# Fitting a nanobody to an ATP synthase subunit

How can a binder cover exposed aromatic and aliphatic side chains while also satisfying the charges and backbone groups around them? That was the chemical problem posed by this site on the ATP synthase F1 complex delta/epsilon subunit N-terminal domain-containing protein of a Candidatus Saccharibacteria bacterium. Every structure and binding effect described here was computed, and none was measured.

The target: MAFGKKKAAVAPKEEAKPQKKEELKDEKGKPLMHVKVYAPFKNYFDEPAYSISAENHTGPFDILPRHHNFMTLMSACEMKIVAPTGDKTIRITRAVMHVKADQVVVFLDV

The starting nanobody: QVQLQESGGGSVQAGGSLTLSCAASGYTSGINLVGWFRQAPGKENEGVAAILGYTGSKTYADSVKGRFTISRDNAKDTVYLRMNSLKPEDTAIYYCASRNLDIDVSGEWRYWGQGTQVTVSS

Modelled complex:
Amino acid sequence: MAFGKKKAAVAPKEEAKPQKKEELKDEKGKPLMHVKVYAPFKNYFDEPAYSISAENHTGPFDILPRHHNFMTLMSACEMKIVAPTGDKTIRITRAVMHVKADQVVVFLDV
Amino acid sequence: QVQLQESGGGSVQAGGSLTLSCAASGYTSGINLVGWFRQAPGKENEGVAAILGYTGSKTYADSVKGRFTISRDNAKDTVYLRMNSLKPEDTAIYYCASRNLDIDVSGEWRYWGQGTQVTVSS
Repeated sequence: MAFGKKKAAVAPKEEAKPQKKEELKDEKGKPLMHVKVYAPFKNYFDEPAYSISAENHTGPFDILPRHHNFMTLMSACEMKIVAPTGDKTIRITRAVMHVKADQVVVFLDV
Repeated sequence: QVQLQESGGGSVQAGGSLTLSCAASGYTSGINLVGWFRQAPGKENEGVAAILGYTGSKTYADSVKGRFTISRDNAKDTVYLRMNSLKPEDTAIYYCASRNLDIDVSGEWRYWGQGTQVTVSS
């Protein structure tokens, strides 16, 4: 097999991801948002969630599904994610959170 | 479309230094993460260093901490990887990559350069 002809980096995928137009909900119709928490080279969480609780320079805050677009630098905190699979806590030193269209991306180690 | 061009690869003796450059063009607005990956013969592609344009924050793989430094010149849209105290184990093709932290939760590094060879001999 000539897989390693170049042994080059993974070629970029030119595939455009469809925008998510459907509201994400659980079996009972309760709203969900998709939450992804990662560092540049490591993933920590990638699941639907009911809420996130965290802190920034103004204090504690919560993100729920259908939240408007929002971006913040997060302060040191224990970020709590409430999800159908159970509650998760991730210790944050500093992170950037970006909320858009029922997607929440938290980038750690900032 | 973001386009990335690496340069600065070459051959060097162990203990030596090289600086790689990644010139970028076509950035759209948003938060961009730029990083370096490497792939040695017979090994999986691995992350080396990344810099977040929004804050200037830097991340390094454990194997390169203290030896490599990533930096960015926003005026020239160029990211650098200064590699000091090079070891034969650092021999690899080095790739520049970029991703936008906007909400496309694919987790993929979307844009890649073509790579530049770094060879460190004993």

Residue numbers run sequentially along each chain, without an antibody numbering scheme.

The target's strands presented Y38, M71, L73, V96, H98 and F107, and its loops added P40, F41, D109 and V110. In the starting model, the binder's L33, A50, T59 and W109 gathered around target P40, while framework F37 met target F41. CDR2 reached the target's C-terminus, and the CDR3 backbone hydrogen-bonded to target K36 and H98. This design was the first lead, and each candidate was built from and compared with the current lead.

## L52K/I103K

With L52K in CDR2 and I103K in CDR3, predicted affinity fell. Binder L52 had rested against target V110, whereas I103 had only grazed target H98 and K100. The candidate had no reliable pose. A charge at a hydrophobic contact was a plausible cost, but the two lysines were not tested separately.

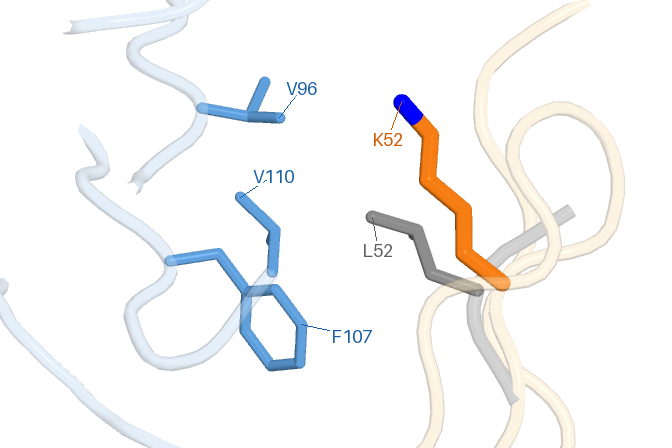
L52K laid onto the earlier pose, with the old side chain gray, the new one orange, and target V96, F107 and V110 blue. Dashes in these pictures mark polar contacts in a single prediction; the discussion ignores those that don't recur across predictions.

## I31R/L33K/D102I/I103F

The candidate I31R/L33K/D102I/I103F was a poorer predicted binder. In CDR1, I31 had covered target M71, and L33 had lain against target P40 and F107; the two CDR3 residues had been marginal. No dependable model emerged, though putting charges on two nonpolar contacts may have hurt.

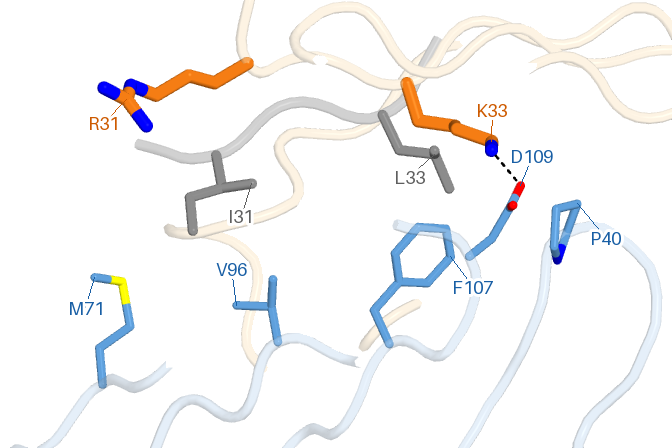
L33K and I31R with target P40, M71, V96, F107 and D109.

## A50Y/I103V

A50Y/I103V came out behind in the prediction. The methyl group of A50, in CDR2, had sat against target P40, and a tyrosine ring may have been too large for that space. The new pose was uncertain, and a contribution from I103V could not be excluded.

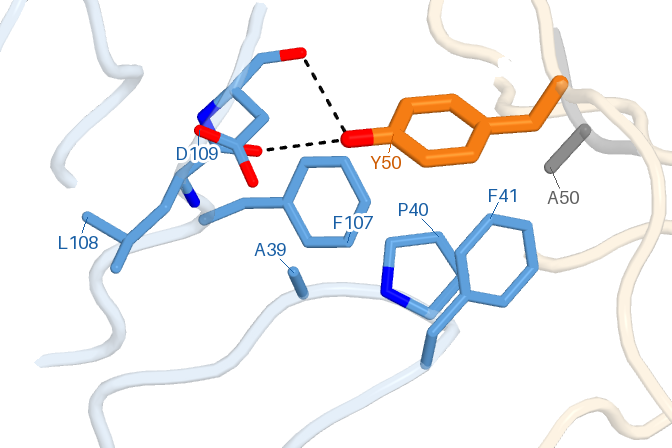
A50Y with target A39, P40, F41, F107, L108 and D109.

## I31D/A50V

Pairing I31D with A50V was predicted to be deleterious. The original side chains had touched target M71 and P40 respectively, and their replacements could not be placed with confidence. Aspartate is a poor partner for methionine, and even valine may have crowded the proline.

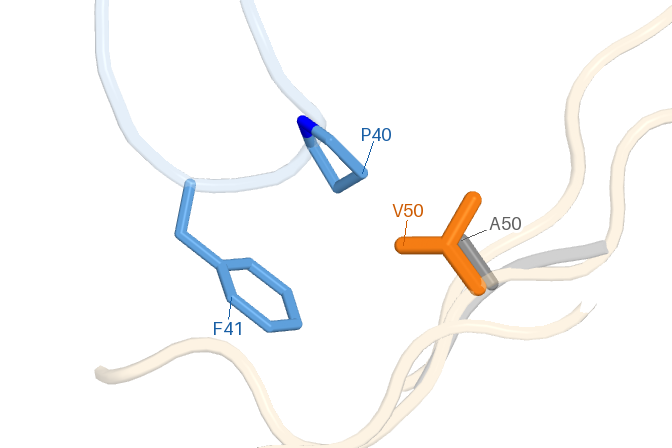
A50V with target P40 and F41.

## I103T/E108R

The CDR3 swaps I103T/E108R were predicted to be neutral, so the starting design remained the current lead. Binder T103 only brushed target K100, and position 108 had no steady partner with either charge. The pose shifted, costing binder Y54 its contact with target V96 and binder W109 its hydrogen bond to target P40, without an evident net penalty.

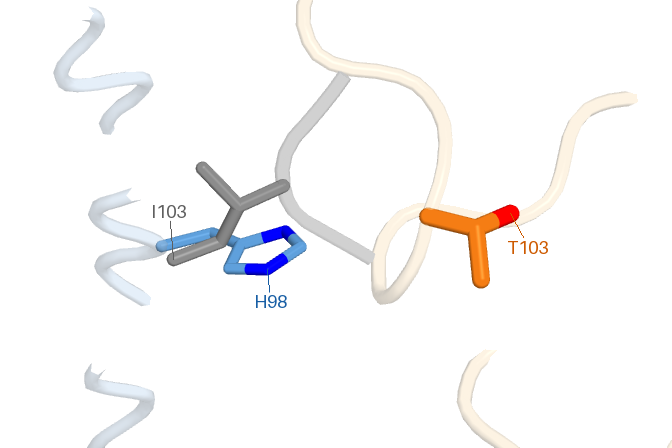
I103T near target H98, with the old binder laid onto the new pose.

## S57W/D104S

S57W/D104S was inferior by the score. In CDR2, S57 had hydrogen-bonded to the backbone of target D109 and V110, while D104 in CDR3 had no lasting contact. Tryptophan may have been too bulky beside the target's tail, although there was no trustworthy pose to confirm this.

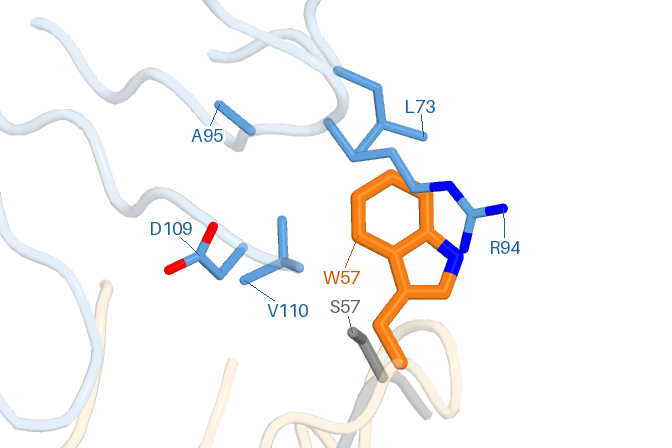
S57W with target L73, R94, A95, D109 and V110.

## T28I/L101I

With T28I/L101I, predicted affinity rose, and this became the current lead. Position 28 in CDR1 made no steady contact before or after. In CDR3, I101 stayed against target F107 but lost leucine's backbone hydrogen bond to target H98.

As the binder shifted, its L52, T55 and S57 gained contacts with target D109, while some contacts with target M71 and V110 disappeared. The changed branching at 101 may have encouraged this reseating, but neither swap was isolated.

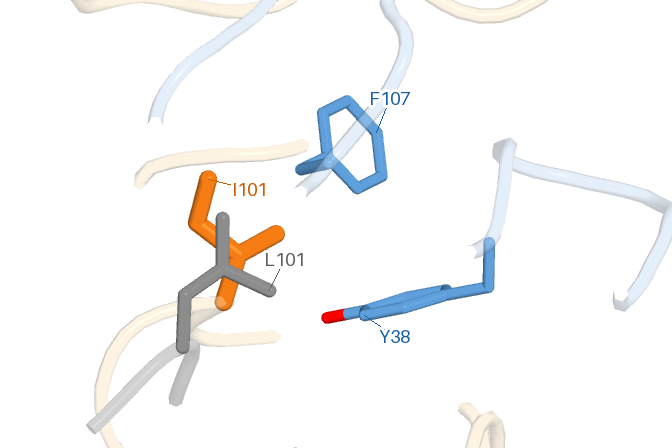
L101I with target Y38 and F107.

## L52Y/T55Y/T59K/S106E

L52Y/T55Y/T59K/S106E came out far behind in the prediction. Three swaps altered CDR2, where L52 had touched target F107 and D109, T55 had hydrogen-bonded to that aspartate, and T59 had met target P40 and F41. The new arrangement was unresolved. Two large rings and a charge could well have disrupted this closely fitted surface.

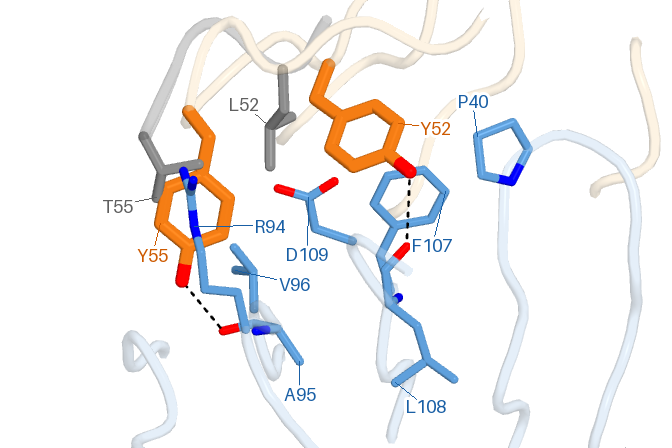
L52Y and T55Y with target P40, R94, A95, V96, F107, L108 and D109.

## L33M/G107S

L33M/G107S left predicted affinity about level and was not kept. Binder M33 preserved leucine's contact with target F107 and also reached P40, while binder position 107 still lacked a steady partner. Other contacts were traded as the pose moved. A flexible, nonpolar side chain thus seemed acceptable at 33.

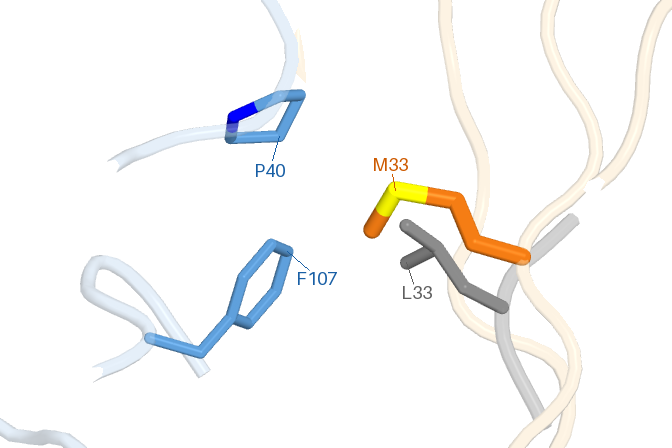
L33M with target P40 and F107.

## A50M/T55W

After the CDR2 swaps A50M/T55W, predicted affinity fell sharply. Binder A50 had nestled against target P40 and F41, and T55 had hydrogen-bonded to target D109. With no credible pose, crowding at either position or loss of the threonine hydroxyl remained possible explanations.

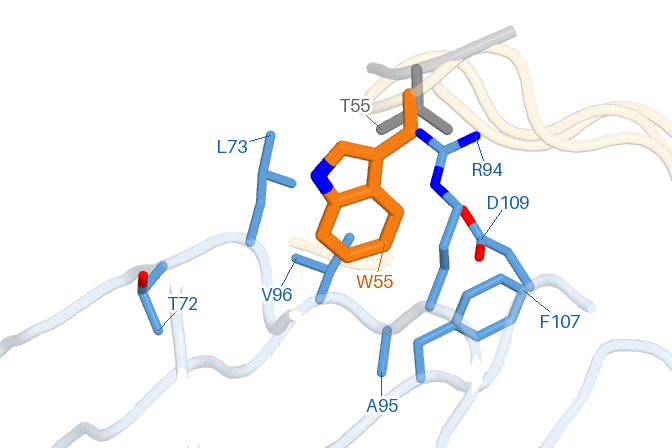
T55W laid onto the earlier pose, with target T72, L73, R94, A95, V96, F107 and D109.

## L33T/T55D

The combination L33T/T55D made a poorer predicted binder. Its contacts could not be established, but the old ones suggested two costs. Threonine at 33 offered less nonpolar surface to target F107, and aspartate at 55 put a negative charge where threonine had bonded to the acidic target D109.

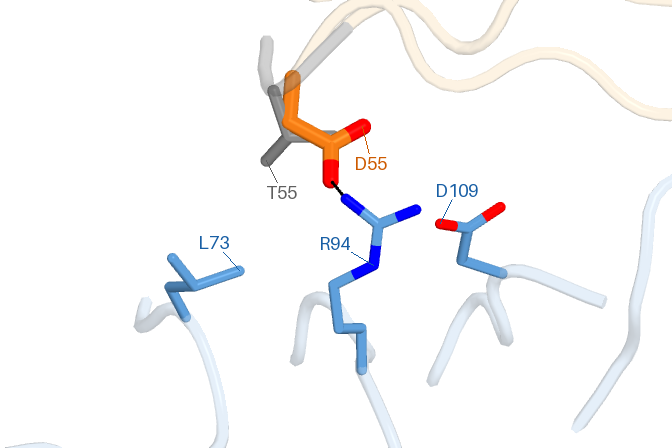
T55D with target L73, R94 and D109.

## Y54L/T59I

Y54L/T59I, both in CDR2, was predicted to be deleterious. Binder Y54 had spanned target M71 and V96, and T59 had adjoined target P40 and F41. One swap removed a ring and the other replaced a hydroxyl with extra hydrocarbon, but the model was too uncertain to show which mattered.

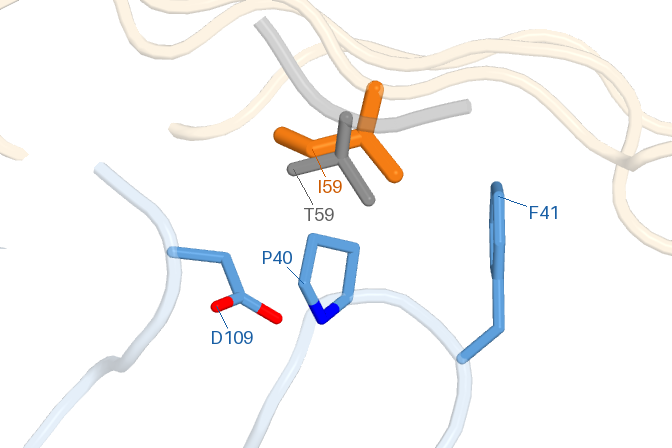
T59I with target P40, F41 and D109.

## D102T/S106D

The CDR3 pair D102T/S106D was superior by the score and was carried forward. Binder T102 leaned on target H98 without aspartate's hydrogen bond, and position 106 still only skimmed target K36. The benefit may have come from the accompanying shift, in which binder L33 regained target P40 and the backbone of I101 bonded to target Y38.

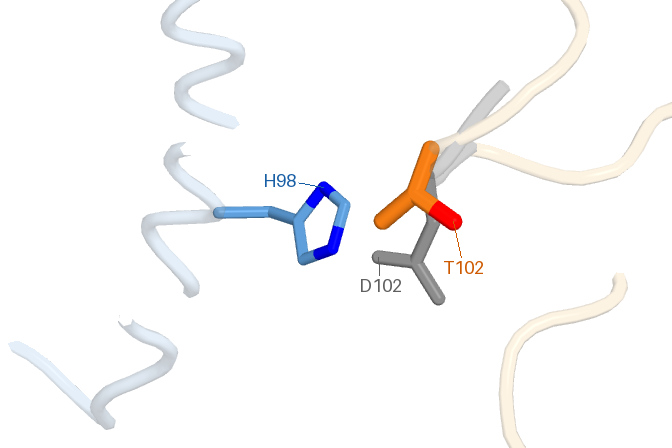
D102T beside target H98, with the old binder laid onto the new pose.

## L33I/E108T

L33I/E108T was a much poorer predicted binder. Isoleucine at 33 touched target P40 and F107 just as leucine had, and binder position 108 had no stable contact in either form. The pose moved, but the contacts did not explain so large a loss.

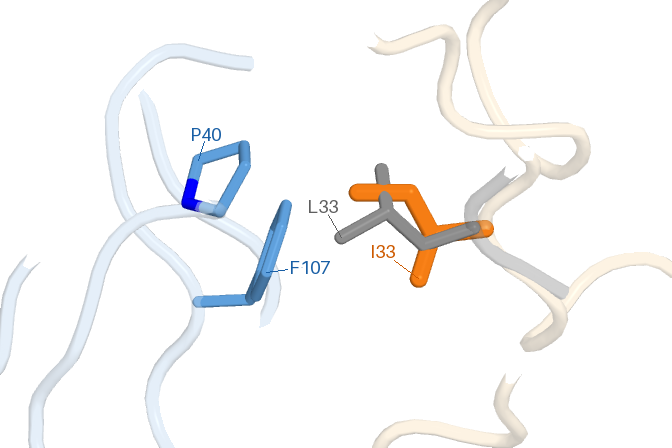
L33I with target P40 and F107.

## S57G/I103K

S57G/I103K came out ahead in the prediction and became the current lead. Glycine gave up serine's hydrogen bond to the target D109 backbone and its contact with V110, only lightly touching target R94 and D109. Binder I101 gained target V96, perhaps because a more pliable CDR2 let the binder resettle.

Binder K103 had no steady partner. Its acceptance here suggested that L52K had been the liability in the first candidate, albeit in a different background.

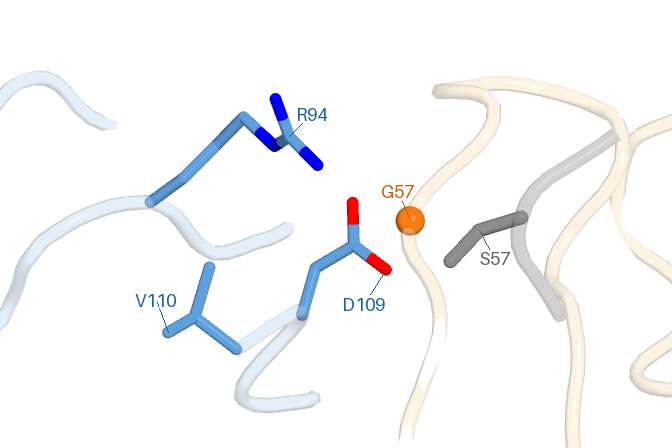
S57G with target R94, D109 and V110.

## G57L/T59Y/R99S/I101L

G57L/T59Y/R99S/I101L was predicted to be strongly deleterious. The CDR2 swaps added bulk near target D109, P40 and F41. In CDR3, R99 had lain against target Y38, and I101 had engaged target Y38, V96 and F107. Crowding and lost packing were both plausible, but no reliable structure distinguished them.

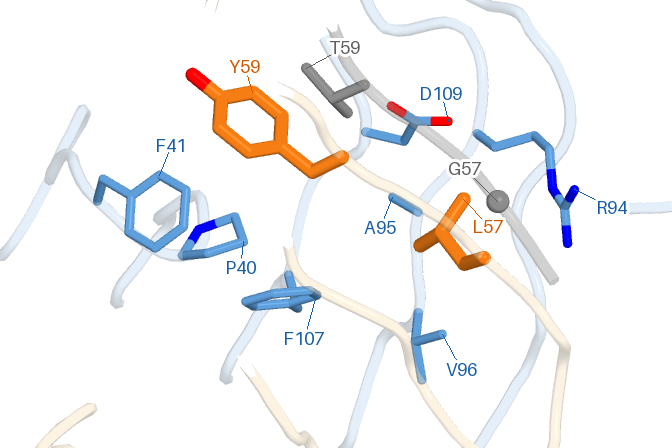
T59Y and G57L with target P40, F41, R94, A95, V96, F107 and D109.

## I31F/R99L/V105S/W109Y

I31F/R99L/V105S/W109Y was predicted to be beneficial, and all four swaps entered the current lead. In CDR1, F31 settled onto target M71, which isoleucine had by then scarcely reached; aromatic rings often pair well with methionine. In CDR3, L99 met target F107, whereas arginine had met Y38.

Binder S105 lost valine's contact with the target's own V105, but its backbone now bonded to target Y38 as well as K36. Binder Y109 traded tryptophan's packing against target F41 for a hydrogen bond to the P40 backbone. The pose also shifted, and no single swap could be credited.

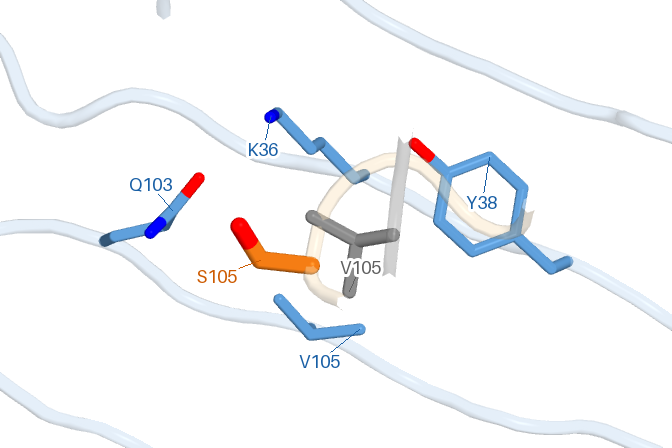
Binder V105S with target K36, Y38, Q103 and V105.

## D104N/G107K

With D104N/G107K in CDR3, predicted affinity fell steeply. Both positions had been marginal contacts, yet N104 now touched target Q103 and K107 formed a salt bridge with target D46. Meanwhile, binder S105 lost its bond to target K36, T59 lost its bond to target D109, and L99 moved from target F107 to Y38. Those losses may have outweighed the new ion pair, perhaps because the loop depended on glycine's flexibility or could not accommodate lysine.

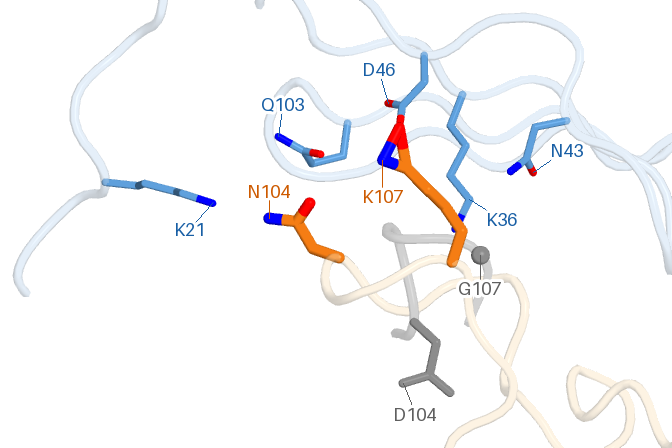
D104N and G107K with target K21, K36, N43, D46 and Q103, the old binder laid onto the new pose.

## Y54L/N100D

Y54L/N100D came out about even in the prediction and was not adopted. Binder Y54 had covered target M71, L73 and V96, whereas leucine merely grazed L73. Position 100 in CDR3 stayed without a steady partner, and binder L33 lost target F107. The contacts did not explain this tolerance, but it hinted that T59I had been the costlier half of Y54L/T59I.

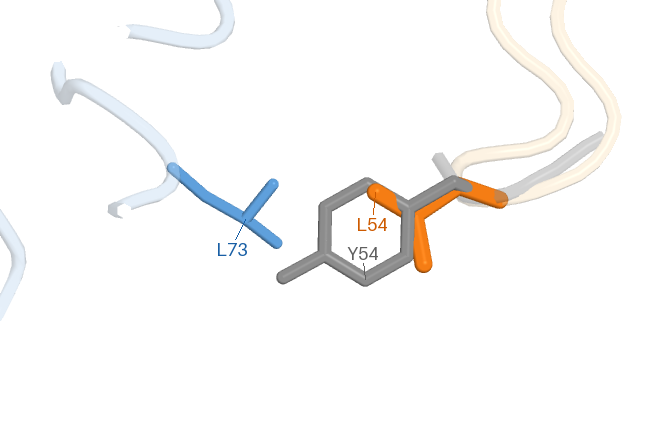
Y54L near target L73, with the old binder laid onto the new pose.

## The resulting design

The best design came from the I31F/R99L/V105S/W109Y candidate, which also carried T28I/L101I, D102T/S106D and S57G/I103K. It was a far better predicted binder than the start, with a confidently modelled interface.

Its sequence: QVQLQESGGGSVQAGGSLTLSCAASGYISGFNLVGWFRQAPGKENEGVAAILGYTGGKTYADSVKGRFTISRDNAKDTVYLRMNSLKPEDTAIYYCASLNITKDSDGEYRYWGQGTQVTVSS

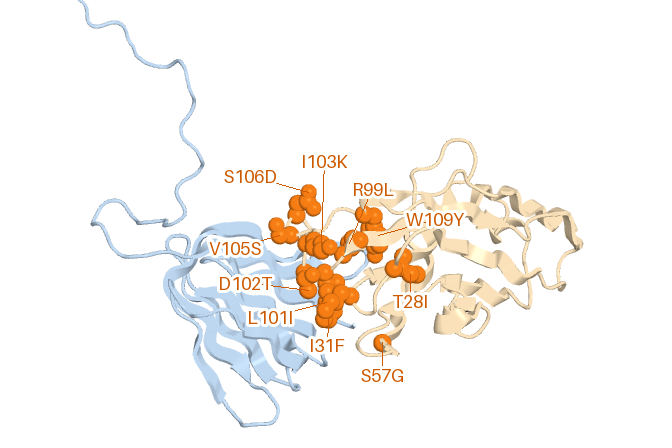
The final complex, with the target pale blue, the binder pale orange, and side chains that differ from the start as orange spheres.

## What this target wanted from a binder

The predictions favored nonpolar cover for the target's strands: binder F31 on M71, and binder L33, L99 and I101 around F107. Binder T102 met target M71 and H98, and Y54 added packing, although its ring appeared replaceable. At the target's P40 and F41 loop, they favored small residues at binder positions 50 and 59, alongside framework F37.

Around this core, the models favored hydrogen bonds. Binder T55, T59 and Y109, all bearing hydroxyls, bonded to the target backbone. The binder's own backbone engaged target K36 and Y38 through S105 and D106, and target R94 through K58. Glycine suited binder position 57, while 103 accepted polar or charged residues.

The predictions argued against charges at binder positions 31, 33 and 52, and against extra bulk at 50, 55, 57 and 59. Candidates with beta-branched residues at 33, aspartate at 55 or lysine at 107 also fell behind. Because swaps always came in groups, these preferences remained inferences, and the fit of the whole interface appeared to matter more than any one new contact.